# Mutating an antibody Fv against the tRNA-binding domain of a methionine–tRNA ligase

The target was the tRNA-binding domain of methionine–tRNA ligase from Chromohalobacter salexigens.

Target sequence: DFAKLDLRIVRIAKAEYVEGAKKLLKLTLDLGGETRTVFSGIRAVYAPEALEGRLTVMVANLAPRKMRFGVSEGMVLAAGDKEGGIYLLSPDNGAEPGQRVS

Starting Fv, numbered sequentially along each chain: VH: EVQLVESGGGLVQPGGSLRLSCAASGFTFSKAWMNWVRQAPGKGLEWVGEIEPKIHSYTTHYAESVKGRFTISRDDSKNSLYLQMNSLKTEDTAVYYCARALFYLLIGGLHAGAFDPWGQGTTVTVSS VL: DIVMTQTPLSLSVTPGQPASISCKSSQSFLYLIGAASLNWVLQKPGQSPQRLIYEISNRFSGVPDRFSGSGSGTDFTLKISRVEAEDVGVYYCMQTGLRTTFGQGTKLEIK

Backbone model:
Amino acid sequence: DFAKLDLRIVRIAKAEYVEGAKKLLKLTLDLGGETRTVFSGIRAVYAPEALEGRLTVMVANLAPRKMRFGVSEGMVLAAGDKEGGIYLLSPDNGAEPGQRVS
Amino acid sequence: EVQLVESGGGLVQPGGSLRLSCAASGFTFSKAWMNWVRQAPGKGLEWVGEIEPKIHSYTTHYAESVKGRFTISRDDSKNSLYLQMNSLKTEDTAVYYCARALFYLLIGGLHAGAFDPWGQGTTVTVSS
Amino acid sequence: DIVMTQTPLSLSVTPGQPASISCKSSQSFLYLIGAASLNWVLQKPGQSPQRLIYEISNRFSGVPDRFSGSGSGTDFTLKISRVEAEDVGVYYCMQTGLRTTFGQGTKLEIK
């Protein structure tokens, strides 16, 4: 079942607020030769400036999802807790956009 | 113990002003998304507005019924949330609650907020 | 704004019997932003509102398992399998996917 997921290291090239959506940030993700637009709920605990330039992990093989604010082309992984904490995953130094996670 | 306590309610005439306070304890107030909710006598709950944490520049949002008349602010150094109410109308008569929004991670990277805790409420009566 | 419509507005139940409360939204908020931003809140007599269920079906800690939530799209339901005297109060559905809005409330009484 794990092998069915296409998990990739990506760089958050841009992070933007979404007008009218208090729960979302619009992320432009660099996959090493292509980009994806993803809407993510990490706005609850992250501002755009804390995200831009960071490496993180995405699920790259999800079907695009139509939303009220645009089309989301994937999902950024995060861990959460019951107190409302949301934590991105970060790779070790040396990782580069586009690398497959296995 | 996570706790919210409202104060500042009272009797005021139409056209008057009143400032409510909400004292917070037991959690990191500076990271919290905070809300005001009111309840008119014998009626249901009505969202009044919200204020985002410092990382989002304390951005505020308001219900249309109060926009332009009410201002939400906060002082993170005092763990306090405020509601400044101007140009009060009789329909603003209500118990006013403050509430913290908690956001829960959903599968798919989204999350939804629930309100926890709620304060005890403070009563505002607008009457001539 | 999204209008949340509850039915019934009042419910009188014999202890031990089930209860069911419907909540319908005027438009979908489930396209990602609000997939599970539907919550249920209980206000017991003389008390402030308190949390009950978040994200459609998840009980907060301390909420008895006789409470269950379900739904999708625009239709959501809160069920109490066996009503107890302590369950009296007004139940509100609440969405936080867009500007927060509440249903009108459903008053639950013991018969």
């Amino acid at each position: 079942d794990f092998a069915k997921l296409d998990l990739r290291i990506v760089r958050i090239a841009k992070a933007e607020y979404v007008e009218g959506a208090k729960k979302l940030l619009k992320l432009t993700l660099d996959l090493g030769g292509e980009t994806r637009t993803v809407f993510s709920g990490i706005r609850a605990v992250y501002a755009p400036e804390a995200l831009e330039g960071r490496l993180t992990v995405m699920v790259a093989n999800l079907a695009p999802r139509k939303m009220r604010f645009g089309v989301s082309e994937g999902m950024v992984l995060a861990a959460g807790d019951k107190e409302g904490g949301i934590y991105l995953l970060s790779p070790d130094n040396g990782a580069e956009p586009g690398q497959r996670v296995s | 113990e996570v706790q919210l306590v409202e104060s500042g309610g009272g009797l005021v005439q139409p056209g008057g002003s009143l400032r409510l306070s909400c004292a917070a304890s037991g959690f990191t107030f500076s990271k919290a998304w905070m809300n005001w909710v009111r309840q008119a006598p014998g009626k249901g709950l009505e969202w009044v507005g919200e204020i985002e944490p410092k990382i989002h520049s304390y951005t505020t949002h308001y219900a249309e019924s109060v926009k332009g008349r009410f201002t939400i602010s906060r002082d993170d150094s005092k763990n306090s949330l405020y509601l400044q109410m101007n140009s009060l109308k009789t329909e603003d008569t209500a118990v006013y609650y403050c509430a913290r929004a908690l956001f829960y991670l959903l599968i798919g990277g989204l999350h939804a907020g629930a309100f926890d805790p709620w304060g005890q409420g403070t009563t505002v009566t607008v009457s001539s | 704004d999204i209008v949340m419509t509850q039915t019934p507005l009042s419910l009188s139940v014999t202890p031990g019997q089930p209860a069911s409360i419907s909540c319908k939204s005027s438009q979908s908020f489930l396209y990602l932003i609000g997939a599970a931003s539907l919550n249920w809140v209980l206000q017991k007599p003389g008390q402030s509102p308190q949390r009950l269920i978040y994200e459609i079906s998840n009980r907060f800690s301390g909420v008895p398992d006789r409470f269950s939530g379900s739904g999708s799209g625009t239709d959501f339901t809160l069920k109490i399998s066996r009503v107890e005297a302590e369950d009296v109060g007004v139940y509100y559905c609440m969405q936080t996917g867009l500007r927060t809005t509440f249903g009108q409330g459903t008053k639950l009484e013991i018969k």

Nothing was measured, and every structure and outcome here is a computed prediction.

## 1. Heavy H111S

Next to the starting Fv, the heavy H111S mutant was predicted to bind the target far better. The start could not be placed reliably on the target, whereas heavy Ser111, in CDR-H3, lay against target Gly41 and hydrogen-bonded to its backbone. So close an approach to the main chain probably left room for a hydroxyl but not an imidazole ring. This mutant became the template.

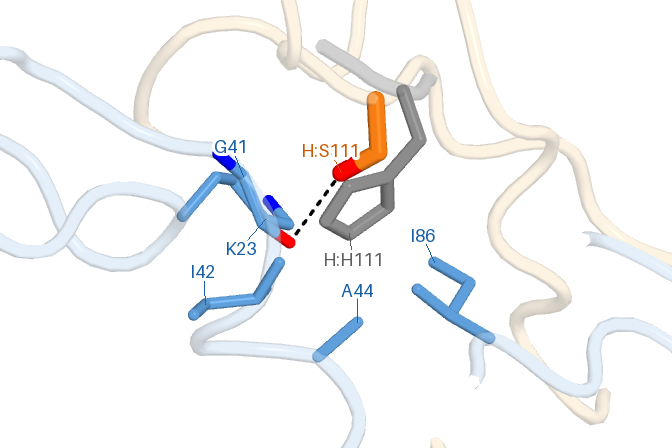
Heavy H111S, with the old side chain in gray, the new one in orange and target residues including Lys23, Gly41 and Ala44 in blue. Throughout, dashed lines are the polar contacts of just the one model drawn; some don't hold up in repeat predictions, and the text doesn't count them.

## 2. Heavy E52S/F103Y with light Y31D

Heavy E52S/F103Y with light Y31D rendered the Fv a weaker predicted binder than the template. Heavy Glu52 in CDR-H2 had formed a salt bridge with target Arg43, and serine made no lasting contact. Heavy Tyr103 rested on target Lys23 and Ala44, as the phenylalanine had.

In CDR-L1, light Asp31 kept the main-chain hydrogen bond to target Arg68 but gave up the tyrosine's packing along Lys66, Met67 and Arg68. Heavy Trp33 also lost its packing against target Ala44. Any of these losses could have contributed.

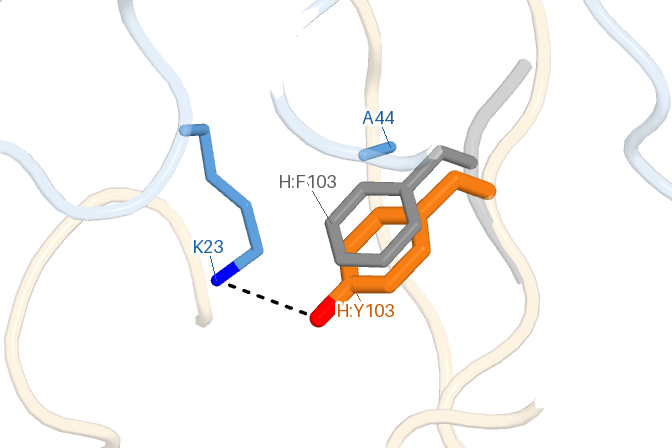
Heavy F103Y beside target Lys23 and Ala44.

## 3. Heavy H56I/L110Y with light Y31M

Carrying heavy H56I/L110Y and light Y31M, the Fv was predicted to bind far worse than the template. Heavy His56 in CDR-H2 had nestled among target Tyr17, Arg43 and Ala47, hydrogen-bonding to Tyr17 and the Arg43 backbone. Heavy Leu110 had leaned on target Ser40, and light Tyr31 on target Lys66 through Arg68. An isoleucine side chain cannot supply the histidine's hydrogen bonds, but the mutant gave no dependable complex and the mutations could not be separated.

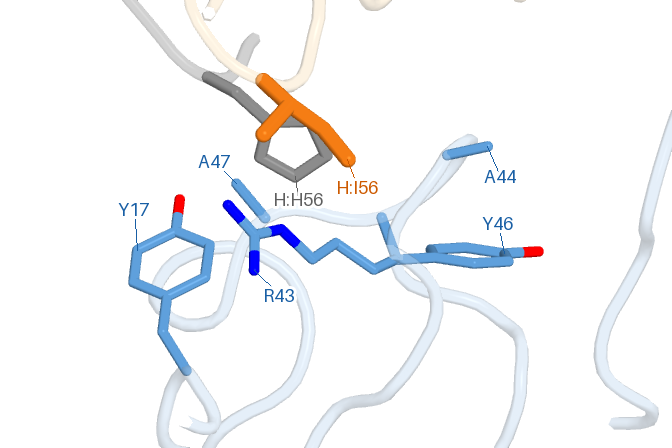
Heavy H56I with target Tyr17, Arg43 and Ala47.

## 4. Heavy I55W

Predicted binding with heavy I55W worsened sharply. Heavy Ile55 in CDR-H2 had fitted against target Val45 and Tyr46, and with tryptophan the Fv no longer found a convincing position. Both side chains are hydrophobic, so the likely problem was shape, with a broad indole crowding a spot suited to a compact, branched group.

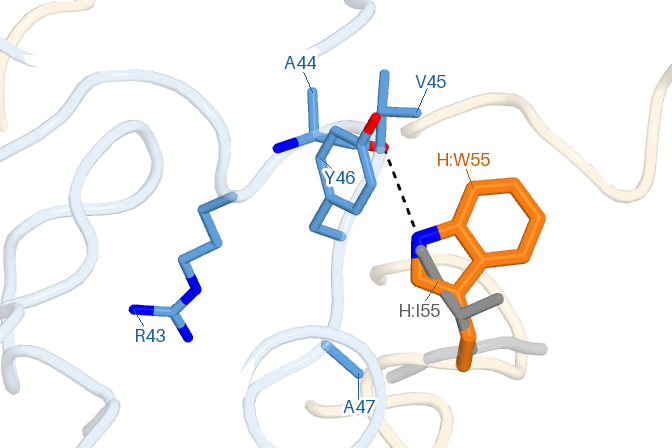
Heavy I55W beside target Val45, Tyr46 and their neighbors.

## 5. Heavy L105K with light Y31F/L98Q

With heavy L105K and light Y31F/L98Q, the complex was predicted to be far less tight than the template's. Heavy Leu105 in CDR-H3 had covered target Ala78 and Ala79, while light Leu98 in CDR-L3 had only grazed the target. Light Y31F removed the hydroxyl from the ring beside target Arg68. The mutant's placement was too uncertain to read, though putting a charged lysine on a nonpolar strand surface seemed the likeliest cost.

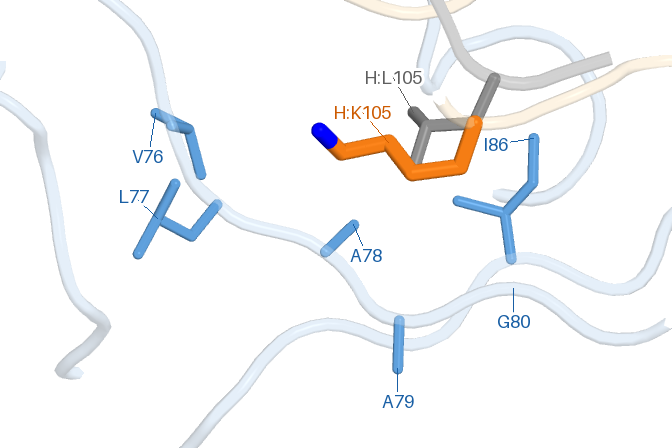
Heavy L105K with target Ala78, Ala79, Gly80 and Ile86.

## 6. Heavy E52R/G108A/G109R

Compared with the template, the heavy E52R/G108A/G109R mutant was expected to bind far worse. No reliable arrangement emerged. Reversing the charge at heavy 52 presumably turned the salt bridge with target Arg43 into repulsion. Crowding in CDR-H3 may have added to it, since heavy Gly108 had skimmed target Arg65 and Met75, and heavy Gly109 had shared a main-chain hydrogen bond with target Gly41.

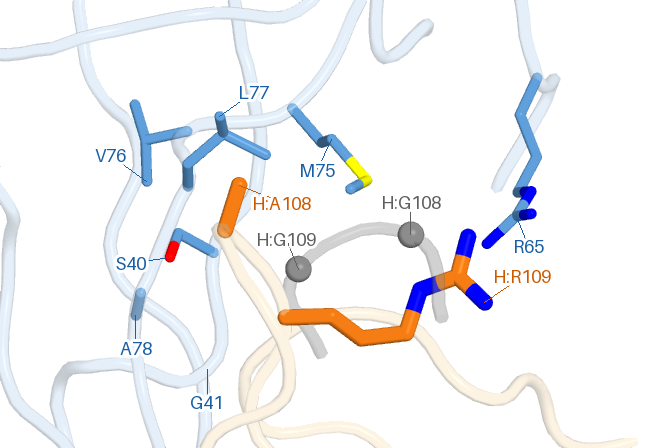
Heavy G108A/G109R laid onto the template's pose, near target Gly41, Arg65 and Met75.

## 7. Heavy H56D

Heavy H56D made the Fv a far weaker binder in the prediction, with no well-defined position on the target. This time heavy His56 was changed alone, so the loss belonged to that site. Aspartate can accept hydrogen bonds, but it lacks the ring that had lain against target Tyr17 and normally cannot donate to a backbone carbonyl such as that of target Arg43. The isoleucine tried earlier also lacked both ring and donor.

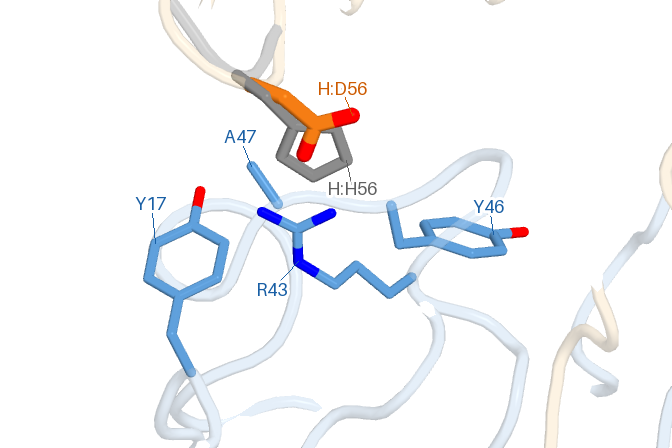
Heavy H56D laid onto the template's pose, with target Tyr17, Arg43, Tyr46 and Ala47.

## 8. Heavy G108S/G109N with light L32I

Carrying heavy G108S/G109N and light L32I, the Fv was predicted to bind much like the template, which was retained. Heavy Ser108 stayed in marginal contact, and heavy Asn109 lost the backbone hydrogen bond to target Gly41 and merely brushed target Met75. Light Ile32 settled against target Arg68, which the leucine had hardly reached. Either the gain offset the loss or neither mattered much, and the glycines were evidently replaceable in this combination.

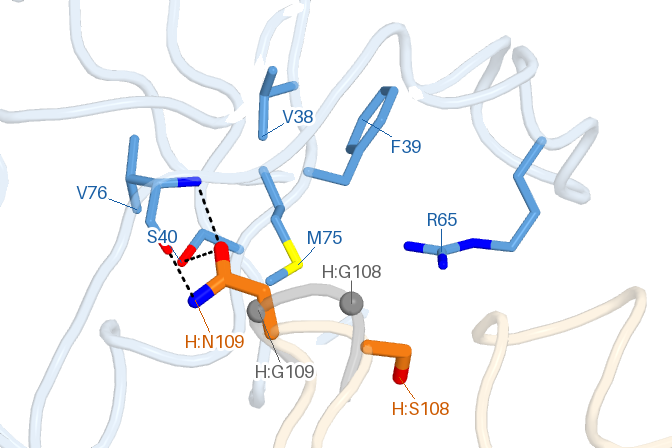
Heavy G108S/G109N near target Phe39, Arg65 and Met75.

## 9. Heavy G109V with light Y31F/G34W

Modelled binding with heavy G109V and light Y31F/G34W worsened. Heavy Val109 lost the bond to target Gly41. Light Phe31 kept its packing on target Met67 and its backbone bond to Arg68, but no longer lay against Lys66 or Arg68. Light Trp34 traded a backbone hydrogen bond to target Arg65 for packing on Met75.

Elsewhere, heavy Leu110 gained contact with target Gly41 and Ile86, while light Thr96 lost its backbone bond to target Lys23. The new packing apparently did not repay the losses, although the Gly41 bond alone was a poor explanation, since the previous mutant had managed without it.

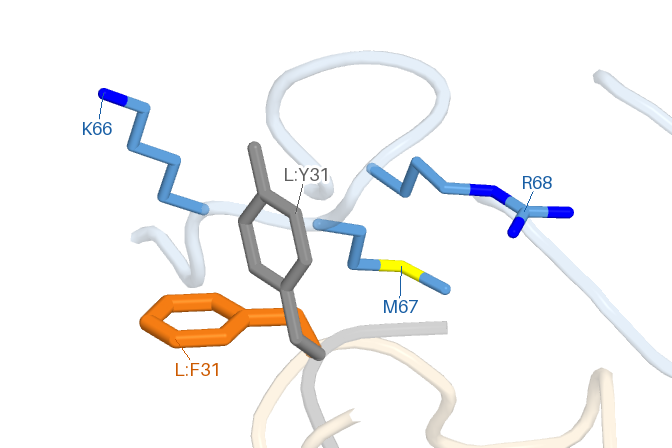
Light Y31F beside target Lys66, Met67 and Arg68.

## 10. Light A35E

The complex with the light A35E mutant was computed to be far tighter than the template's. Light Ala35 in CDR-L1 had made no persistent contact, whereas glutamate formed a salt bridge with target Arg68 and lay against Phe69. A long acidic side chain plausibly suited this basic stretch of surface.

Target Lys23 also changed partners, gaining hydrogen bonds with light Ser37 and the heavy Ser111 backbone while releasing light Thr96. Light Tyr31 came off target Met67. This mutant became the template.

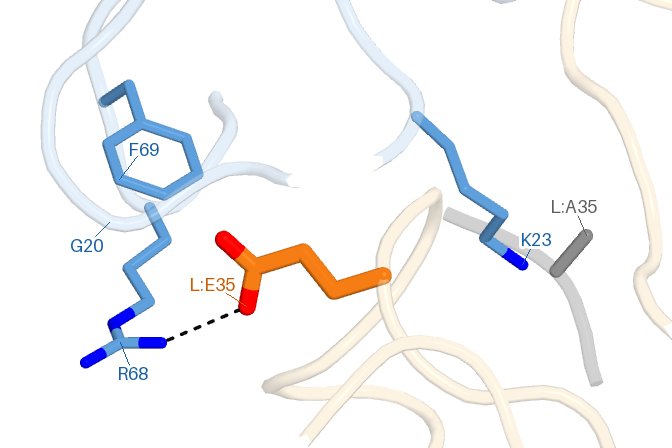
Light A35E, with the previous template laid onto the new pose, near target Lys23, Arg68 and Phe69.

## 11. Light S37Q

Next to the new template, the light S37Q mutant was predicted to bind far worse. At this CDR-L1 position, glutamine kept the serine's hydrogen bond to target Lys23 and added packing against it, while light Glu35 lost its contact with target Phe69. The longer side chain may have disturbed the loop, but the contacts did not explain so large a drop.

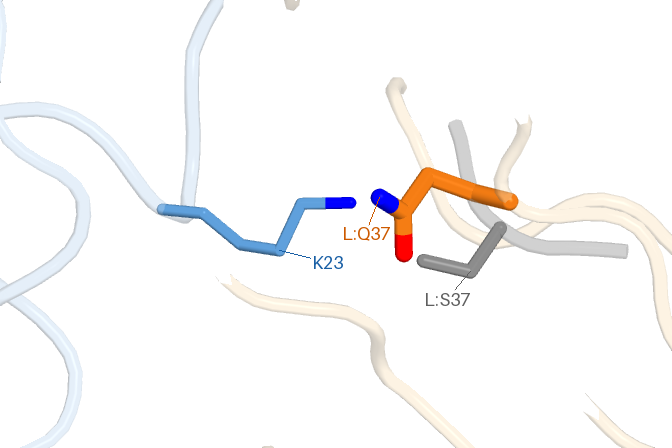
Light S37Q beside target Lys23.

## 12. Heavy A101E/G113S with light L30D

Heavy A101E/G113S with light L30D rendered the Fv a stronger predicted binder. In CDR-H3, heavy Glu101 formed a salt bridge with target Lys22 where alanine had made no stable contact. Heavy Ser113 hydrogen-bonded to target Lys23, which the glycine had only grazed. Light 30 had no regular target partner before or after.

Light Glu35 gained packing on target Lys23 and a bond to its backbone, and heavy Leu110 met target Arg65. Meanwhile, heavy Ser111 and light Ser37 lost their bonds to target Lys23, and heavy Glu50 stopped packing against target Lys22. New polar partners for the lysines probably drove the gain, though no mutation was isolated. All three entered the template.

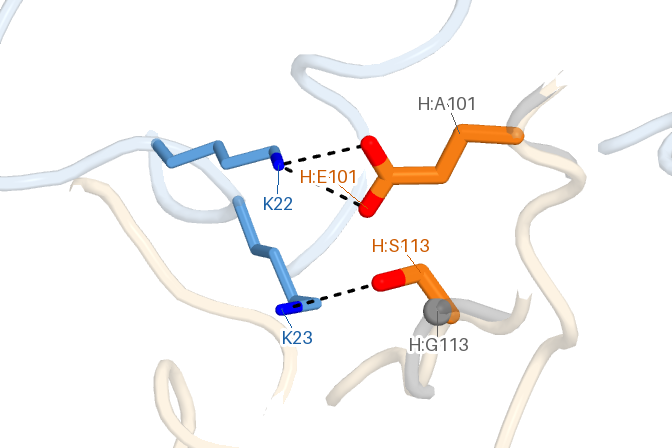
Heavy A101E/G113S with target Lys22 and Lys23.

## 13. Light Y31W

Carrying light Y31W, the Fv was expected to bind about as well as the template. Tryptophan lay against target Arg68 as tyrosine had, suggesting that either aromatic face served the arginine. The template kept tyrosine.

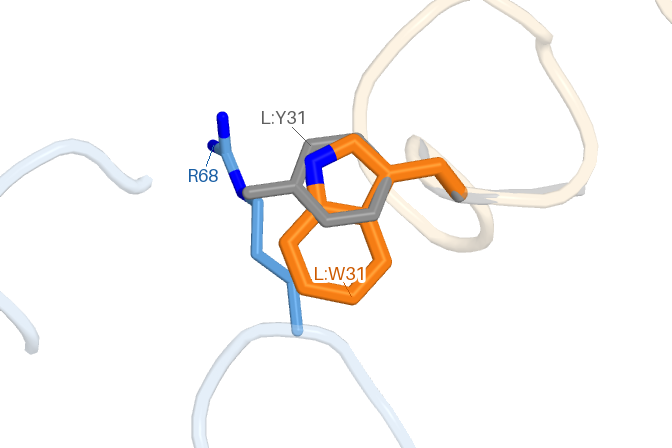
Light Y31W beside target Arg68.

## 14. Heavy L110T

Predicted binding with heavy L110T held. Heavy Leu110 had rested on target Arg65, whereas threonine only skirted target Leu24, Gly41, Arg65 and Met67. Heavy Leu105 also lost contact with target Gly80, and heavy Gly108 its backbone bond to target Arg65. These contacts seemed to contribute little, and the template stayed unchanged.

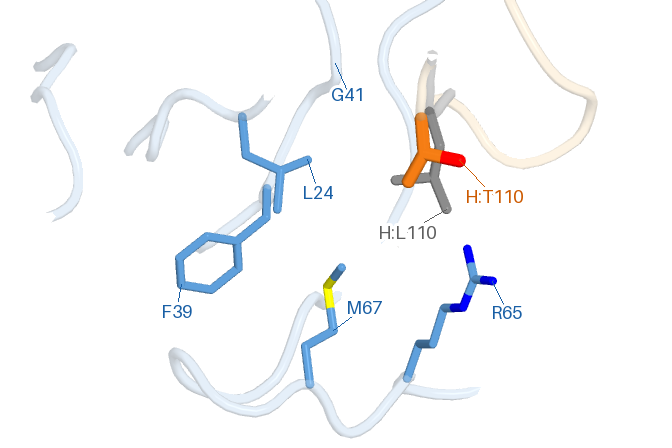
Heavy L110T among target Leu24, Gly41, Arg65 and Met67.

## The best design and what the predictions favor

Mutant 12 ranked best overall, with far better predicted binding than the start and a confidently modelled interface. It carried heavy A101E/H111S/G113S and light L30D/A35E.

Final sequence: VH: EVQLVESGGGLVQPGGSLRLSCAASGFTFSKAWMNWVRQAPGKGLEWVGEIEPKIHSYTTHYAESVKGRFTISRDDSKNSLYLQMNSLKTEDTAVYYCARELFYLLIGGLSASAFDPWGQGTTVTVSS VL: DIVMTQTPLSLSVTPGQPASISCKSSQSFDYLIGEASLNWVLQKPGQSPQRLIYEISNRFSGVPDRFSGSGSGTDFTLKISRVEAEDVGVYYCMQTGLRTTFGQGTKLEIK

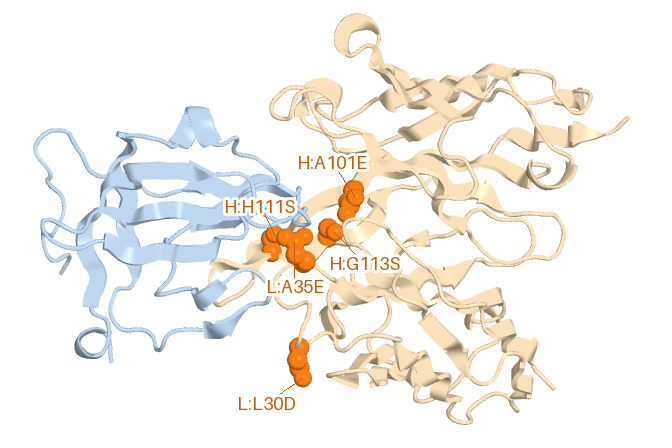
The whole final complex, with the target in pale blue, the Fv in pale orange and side chains that differ from the start as orange spheres.

The predictions favored acidic and small polar partners for the target's basic loops. Heavy Glu50 and Glu101 paired with target Lys22, heavy Glu52 with target Arg43, and heavy Ser113 with target Lys23. In the final complex, light Glu35 hydrogen-bonded to the target backbone from Lys22 to Leu24 and lay against Phe69, so its value probably went beyond the salt bridge it first made.

Elsewhere they favored a close fit: a small serine at heavy 111 against target Gly41, histidine at heavy 56 beside target Tyr17, and compact isoleucine at heavy 55 on target Val45 and Tyr46. Heavy Trp33 and Phe103 supplied aromatic packing around target Ala44, and heavy Leu105 covered target Ala78 to Gly80. There was latitude at light 31 for tryptophan and at heavy 110 for threonine.

The predictions argued most clearly against added bulk at heavy 55, heavy 111 or light 37, and against aspartate at heavy 56. Positive charge at heavy 52 or 105 also looked best avoided, though it was tried only alongside other mutations.